The target was a transcription factor NusA N-terminal domain-containing protein from an Acidobacteriota bacterium: MSNEIFQAIEQVGREKGIEVDIIIQAVEDAYAAAAKKYFRTKEDLGAKFDRETGALAVFARKKIVEAVTDPDLEISPDEAQEMALPANEEGMVEIPKPREELAQLGRIAAQAAKQIIFQKVREAERDNVYKEYIPVAHR

The starting design was a 69-residue minibinder: MSSFDVEKLREELLRYFEEHPDEYVDQYLAAVFKFVTAAARGEISEEEAEEMLEEIFDYAEERLKEKRQ

Backbone model:
């Protein structure tokens, strides 16, 4: 039950001078892309990595509109309320995909994440040759 | 021998998959991050990491099938 995944991300970031947020975003993007392909959906899928638990969730983003013309991207206010979905400041809701449906994605998503993480590590090694950009994050 | 202990990492990951059979997505990601970390430290090559990950994933999928009807 430890957050070993986040600890591994932090270790790569420290050793290679990569911002942790860049690694996490790359993994989230790869997982969302794999999910979109697997479900064959036109929905706007995103993924969110929970740094405290190490869990990775998938969700569909939809805009709340009174007259739904595209159900892949839009949801009515009544339906959003029935699902108890909070809207953000832009009127968007995130509709979670059940984890049971995600189990079949596991290997595909992991392969995509592996490829992207290796690419980011190689890119960071070139940036480290550009000298000590890592401390810029201070204030 | 000063090299990375690949067999110990493999055993740790296999145990992780046994302890969390309902969370295979998170388990696959944990394996990726552990082997990517080893490769980034120069302890194994990227090709070795890919080979070990495929073996671990094959094992995990086989164990999952044995637990299901």
């Amino acid at each position: 039950m430890s957050n070993e995944i986040f600890q591994a991300i932090e270790q790569v970031g420290r050793e290679k001078g990569i911002e942790v947020d860049i690694i996490i975003q790359a993994v989230e993007d790869a997982y969302a892309a794999a999910a979109k392909k697997y479900f064959r959906t036109k929905e706007d899928l995103g993924a969110k990595f929970d740094r405290e638990t190490g869990a990775l969730a998938v969700f569909a983003r939809k805009k709340i509109v009174e007259a739904v013309t595209d159900p892949d991207l839009e949801i009515s206010p009544d339906e959003a309320q029935e699902m108890a979905l909070p809207a953000n400041e832009e009127g968007m809701v995130e509709i979670p995909k059940p984890r049971e449906e995600l189990a079949q994605l596991g290997r595909i998503a992991a392969q995509a994440a592996k490829q992207i993480i290796f690419q980011k590590v190689r890119e960071a090694e070139r940036d480290n040759v550009y000298k000590e950009y890592i401390p810029v994050a201070h204030r | 021998m000063s090299s990375f202990d690949v067999e110990k990492l493999r055993e740790e990951l296999l145990r992780y998959f046994e302890e969390h059979p309902d969370e295979y997505v998170d388990q696959y990601l944990a394996a990726v991050f552990k082997f990517v970390t080893a490769a980034a430290r120069g302890e194994i090559s990227e090709e070795e990491a890919e080979e070990m990950l495929e073996e671990i994933f094959d094992y995990a999928e086989e164990r999952l099938k044995e637990k299901r009807q």

The site was mostly helical, with a short stretch of strand at target residues G54 to L56. The target offered hydrophobic side chains there, including I5, I9, V12, I117 and F118, along with charged ones such as E4, E15, R99, R107 and K114. All structures and binding outcomes described here came from computational prediction, and none was measured.

A script chose the replacements, applying each set to the best binder so far, called the parent. The starting design could not be placed reliably on the target, so its residues had no dependable contacts.

The first mutant, A40E, put an acidic side chain in place of an alanine on the binder's second helix. It ranked lower than the parent. Its position on the target was also uncertain, leaving no contacts to explain the loss.

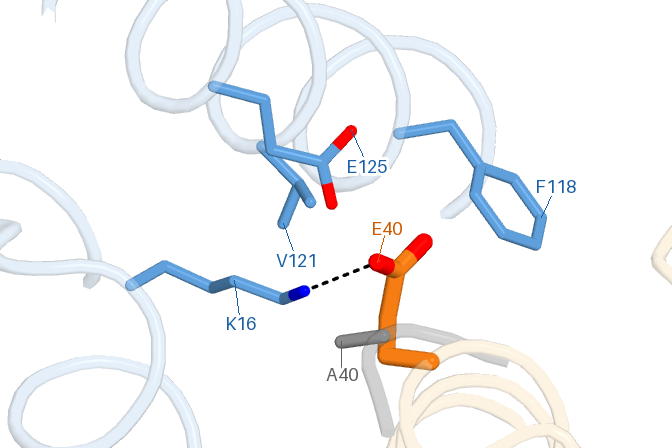
A40E with target K16, F118, V121 and E125, showing the old side chain in gray, the new one in orange and the target residues in blue. Dashes in these pictures mark polar contacts in a single prediction; a bond that most other predictions lack is treated as absent in the text.

E61D shortened an acidic side chain on the binder's third helix. The ranking was essentially unchanged, and the parent stayed. The new aspartate formed a salt bridge with target R107, but that pairing apparently offered too little to lift the design.

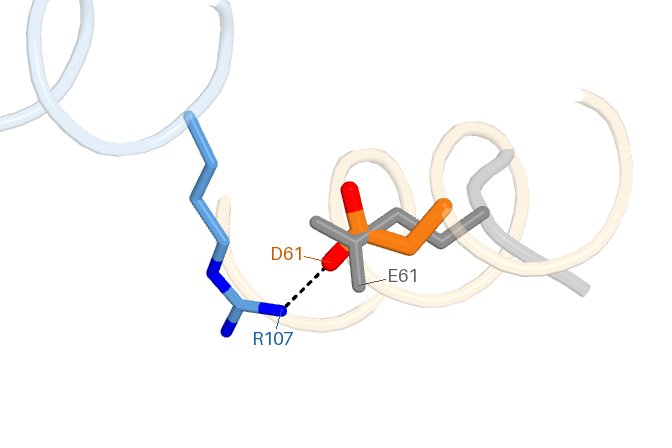
E61D shown with target R107.

E46P/E61A removed two glutamates from the third helix. The result was a predicted loss, with no settled binding mode. Proline can disrupt a helix because it lacks a backbone amide hydrogen, though its effect could not be separated from the loss of charge.

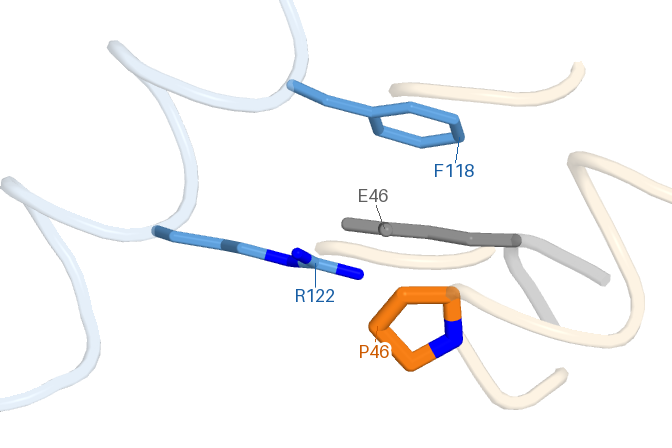
E46P shown with target F118 and R122.

A30G/A39G/D58E turned two second-helix alanines into glycines and lengthened an acid on the third helix. This mutant ranked lower and could not be placed reliably. Glycine makes a backbone more flexible, so a less stable helix was one possible cause.

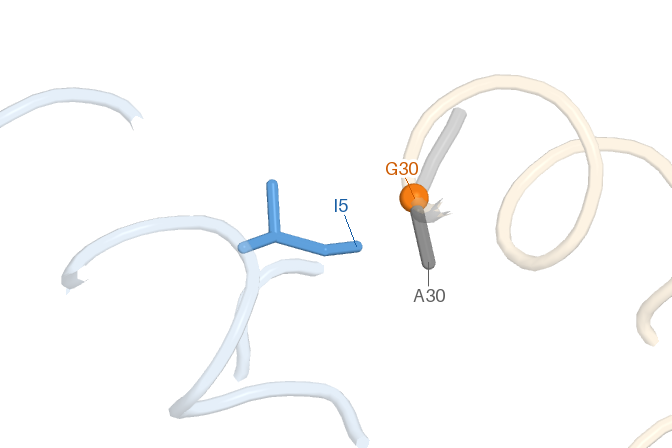
A30G shown with target I5.

V25I added a carbon to a branched hydrophobic side chain near the start of the second helix. It ranked about level with the parent and was not kept. The extra bulk left the binder's placement unresolved.

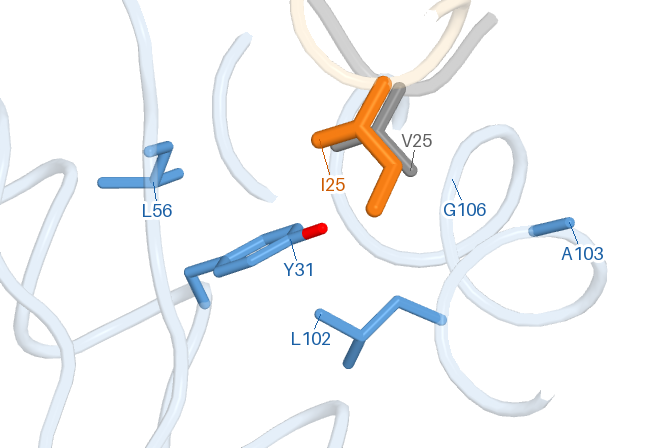
V25I among target Y31, L56, L102, A103 and G106.

Y28V/F33Q/R41K replaced two aromatic residues on the second helix and exchanged one basic residue for another. The combination was predicted to diminish binding. No trustworthy contacts emerged, although losing both rings may have left less hydrophobic surface to bury.

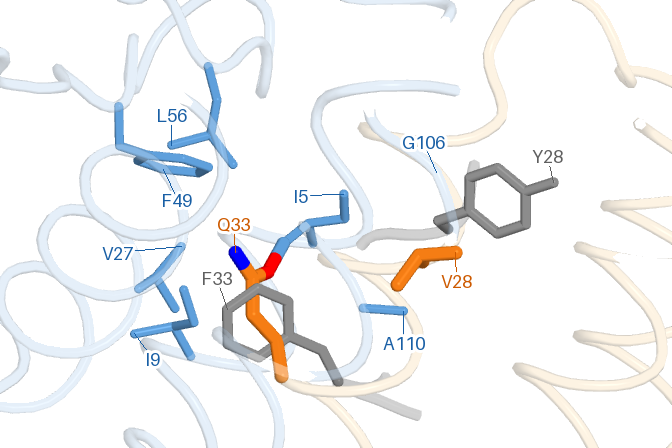
F33Q and Y28V with target I5, I9, V27, F49, L56, G106 and A110.

D26Q/F33G/A40D moved a negative charge along the second helix and removed the side chain at position 33. It ranked below the parent, again without a clear placement. Trading nonpolar residues for glycine and aspartate could have cost both packing surface and helix stability.

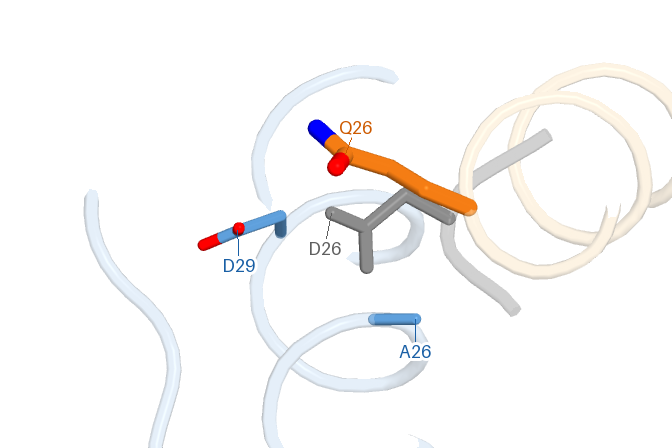
D26Q with target A26 and D29, the old binder overlaid on the new pose.

V36I/T37Y/A40V enlarged three side chains that sat close together on the second helix. This mutant ranked higher and became the parent, now with a defined interface. Binder I36 packed against target V12, I117 and F118, binder Y37 lay against target Q11 and V12, and binder V40 met target E15, K16 and V121. The added bulk probably let the helix bridge two helical stretches of the target, though no single replacement could take the credit.

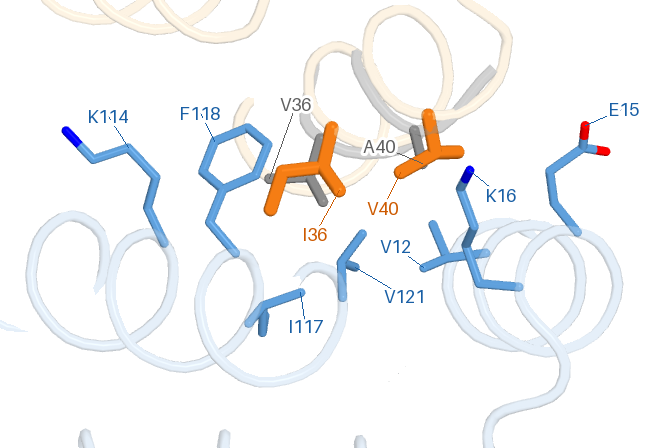
V36I and A40V with target V12, E15, K16, K114, I117, F118 and V121.

V40L/E50Q/E54H changed the valine resting on target E15, K16 and V121, plus two third-helix glutamates. Binder E50 had leaned on target K114, while binder E54 made a salt bridge to target R107 and a hydrogen bond to target Q111. The predicted loss was large, and the binder no longer had a reliable placement. Leucine may have fitted poorly, or removing two acids may have spoiled the match to this basic surface.

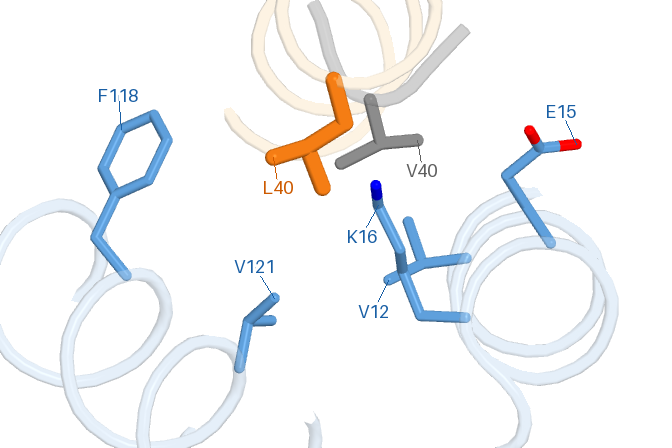
V40L among target V12, E15, K16, F118 and V121.

R41N replaced a second-helix arginine that only grazed target E15. The mutant ranked lower, and its binding mode became uncertain. So slight a contact did not readily explain this. Arginine may have supplied longer-range attraction to the glutamate, and asparagine is also a poorer helix former.

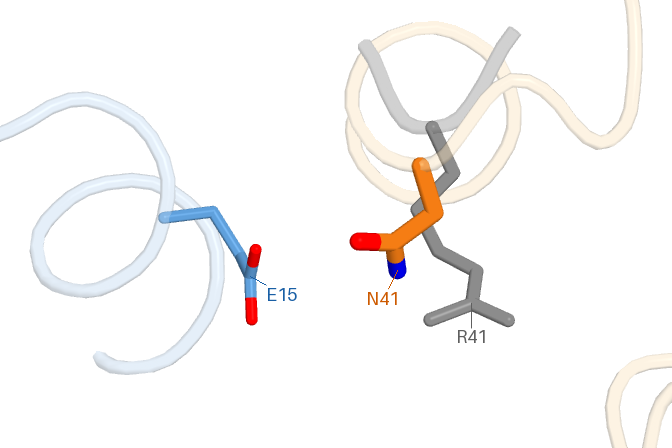
R41N shown with target E15.

V32S/F33I/Y37L altered three packing residues on the second helix. Binder V32 had touched target A110 and K114, binder F33 had reached target A8, I9, I23, V27 and I117, and binder Y37 had covered target Q11 and V12. Together the replacements were predicted to diminish binding, and the defined pose disappeared. A polar serine and two reshaped hydrophobic side chains probably disturbed the packing, but their separate effects were unknown.

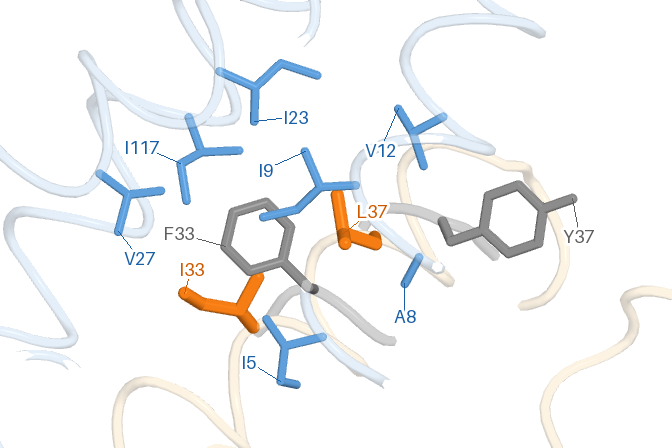
F33I and Y37L with target I5, A8, I9, V12, I23, V27 and I117.

F33L changed only that phenylalanine, with its reach from target A8 and I9 across to I23, V27 and I117. It gave a predicted gain and was carried forward. The leucine settled against target I5, A8 and I9, and binder D26 picked up a contact with target I5. A smaller side chain that was still hydrophobic may have let the helix seat better. The earlier isoleucine had a different shape and came with other replacements, so it offered no clean comparison.

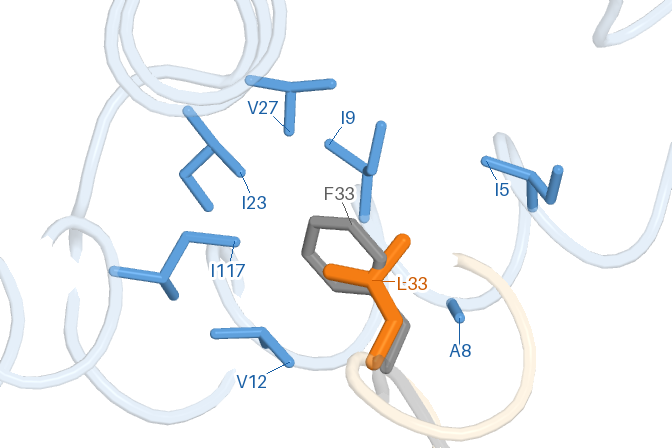
F33L among target I5, A8, I9, V12, I23, V27 and I117.

Q27L/A30L/F57L introduced three leucines. In the parent, Q27 had no consistent partner, A30 brushed target I5, and F57 on the third helix lay against target R107, A110 and Q111. The ranking hardly moved, so the parent was retained. Binder L30 packed against target E4 and I5, while binder L57 kept target R107 and Q111 but lost A110. Binder Y16 gained packing and a hydrogen bond with target E4 as binder K34 lost its contact there. These shifts may have cancelled out.

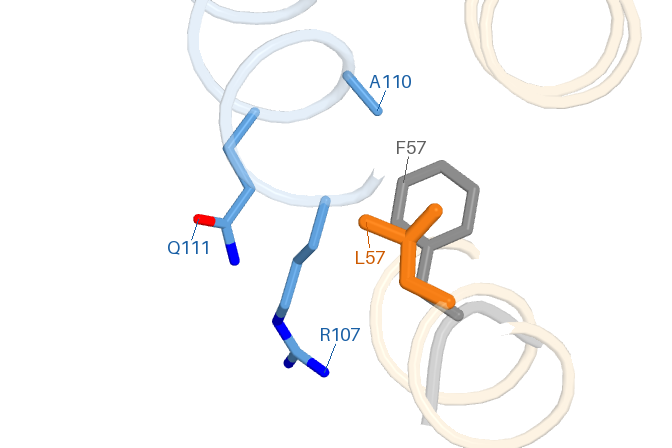
F57L shown with target R107, A110 and Q111.

I36L/A39E changed two second-helix residues that both touched target F118, with the isoleucine also contacting target V12, K114 and I117. This mutant ranked far lower. Binder L36 held only target I117 and F118, while binder E39 touched target F118 and formed a salt bridge with target K114. On the third helix, binder E46, E50 and E54 lost their links to target F118, K114 and R107, respectively. The new salt bridge apparently could not make up for thinner packing and a loosened third helix.

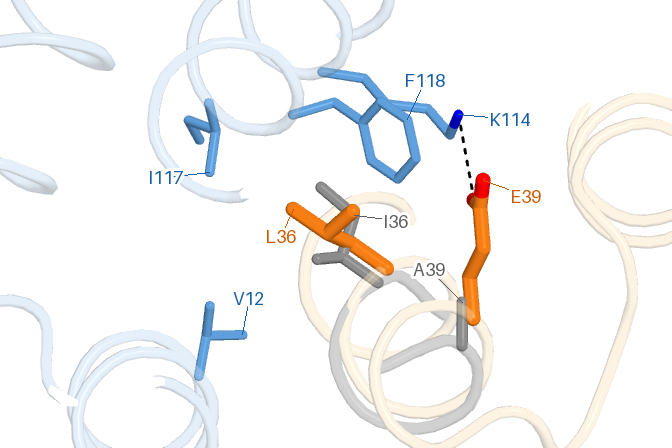
I36L and A39E with target V12, K114, I117 and F118.

Y24V/D26E altered the start of the second helix, where the tyrosine had no lasting target contact and the aspartate touched target I5. The pair was predicted to boost binding, making this mutant the parent. Binder V24 packed against target A103. Binder E26 contacted target I5, A55 and L56, hydrogen-bonded to the backbone of that leucine and formed a salt bridge with target R99. The backbone of binder D22 also hydrogen-bonded to target R99, though binder F57 lost touch with target A110. Glutamate's extra reach plausibly helped anchor this end, but neither replacement was tested alone.

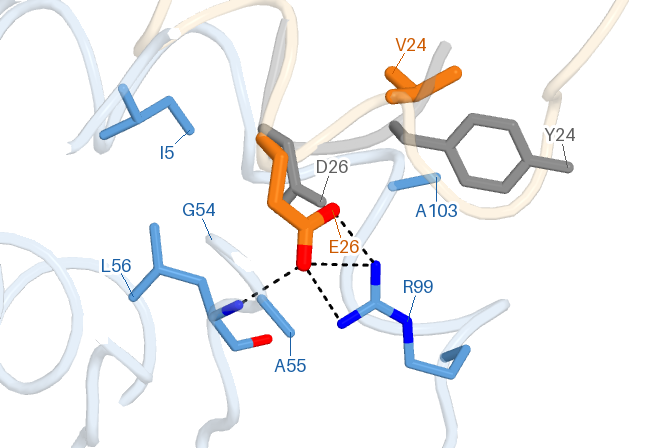
D26E and Y24V with target I5, G54, A55, L56, R99 and A103.

Q27L/Y28Q/E54D involved both interface helices. Binder Q27 had lacked a steady partner, binder Y28 had rested on target G106 and R107, and binder E54 had bonded to target R107 and Q111. The outcome was a predicted loss. Binder D54 preserved both polar interactions and binder L27 reached target M1, but binder Q28 only skimmed target G106 and A110. Despite some new packing elsewhere, binder V25 lost its backbone hydrogen bond to target Y31, and binder E61 left target R107. Losing the ring was a plausible cause, since a helical glycine leaves room for a broad side chain to lie against it.

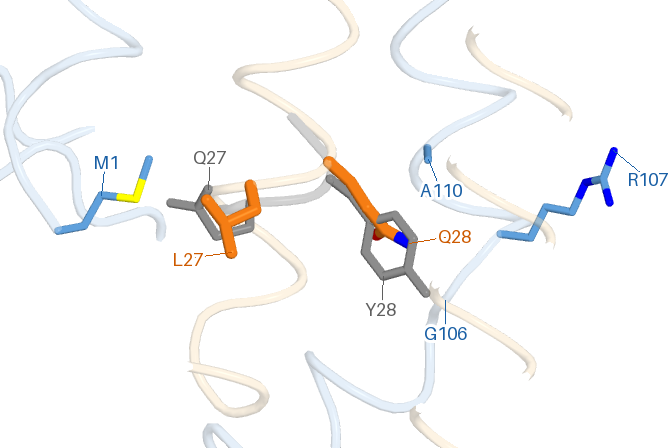
Y28Q and Q27L with target M1, G106, R107 and A110.

E50T/L64Y/E66K lay entirely on the third helix. Binder E50 had packed against target K114 and hydrogen-bonded to target Q115, while the other two residues made no persistent target contact. The mutant ranked higher and was kept. Binder T50 now hydrogen-bonded to target K114, and binder Y64 and K66 still had no steady target partners. The new bond may have helped, but so might indirect effects on the binder's fold or charge.

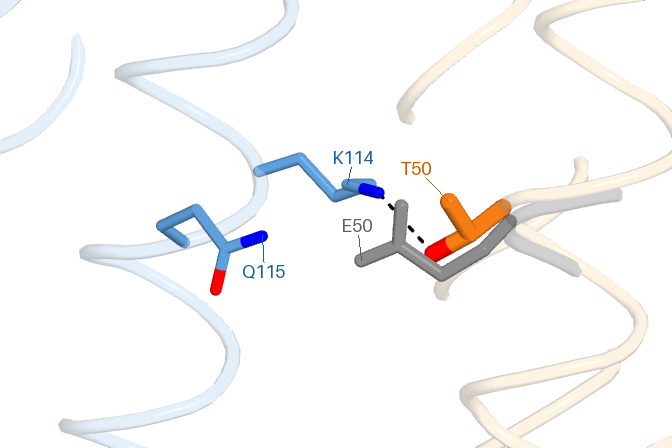
E50T shown with target K114 and Q115.

That mutant was the best design overall, carrying Y24V/D26E/F33L/V36I/T37Y/A40V/E50T/L64Y/E66K. It ranked far higher than the start and had a confidently predicted interface.

Its sequence was: MSSFDVEKLREELLRYFEEHPDEVVEQYLAAVLKFIYAAVRGEISEEEATEMLEEIFDYAEERYKKKRQ

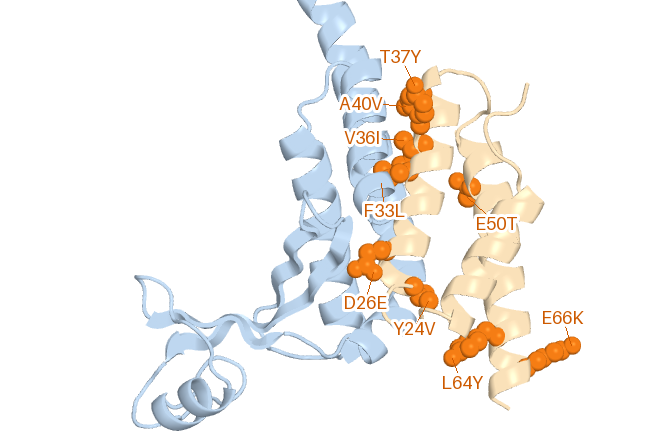
The whole final complex, with the target in pale blue, the binder in pale orange and side chains that differ from the start as orange spheres.

Against this target, the predictions favored a largely hydrophobic face on the binder's second helix. Binder V24, V25, L29 and L33 covered the region around target I5, Y31, L56 and A103, while binder V32, I36, A39 and V40 continued across target K114, V12, F118 and V121. Tyrosines at binder positions 28 and 37 added broad packing surfaces. Fit seemed to matter more than size: leucine outranked phenylalanine at position 33, and the favored combination had the beta-branched isoleucine and valine at 36 and 40.

Around that face, the predictions favored polar partners for the target's charges. In the best design, binder E26 paired with target R99, binder E46 with target R122, binder D58 and E61 with target R107, and binder T50 with target K114. Binder K34 and R41 met the target's acidic E4 and E15.

The clearest thing to avoid was asparagine at binder position 41, or glutamate at 40, since each ranked lower when tested alone. Combined replacements suggested, less directly, avoiding glycine in the second helix, polar residues at 28, 32 and 33, leucine at 36 together with glutamate at 39, and leucine at 40 together with loss of the acids at 50 and 54. A new salt bridge did not guarantee a predicted gain, least of all when the hydrophobic packing beside it suffered.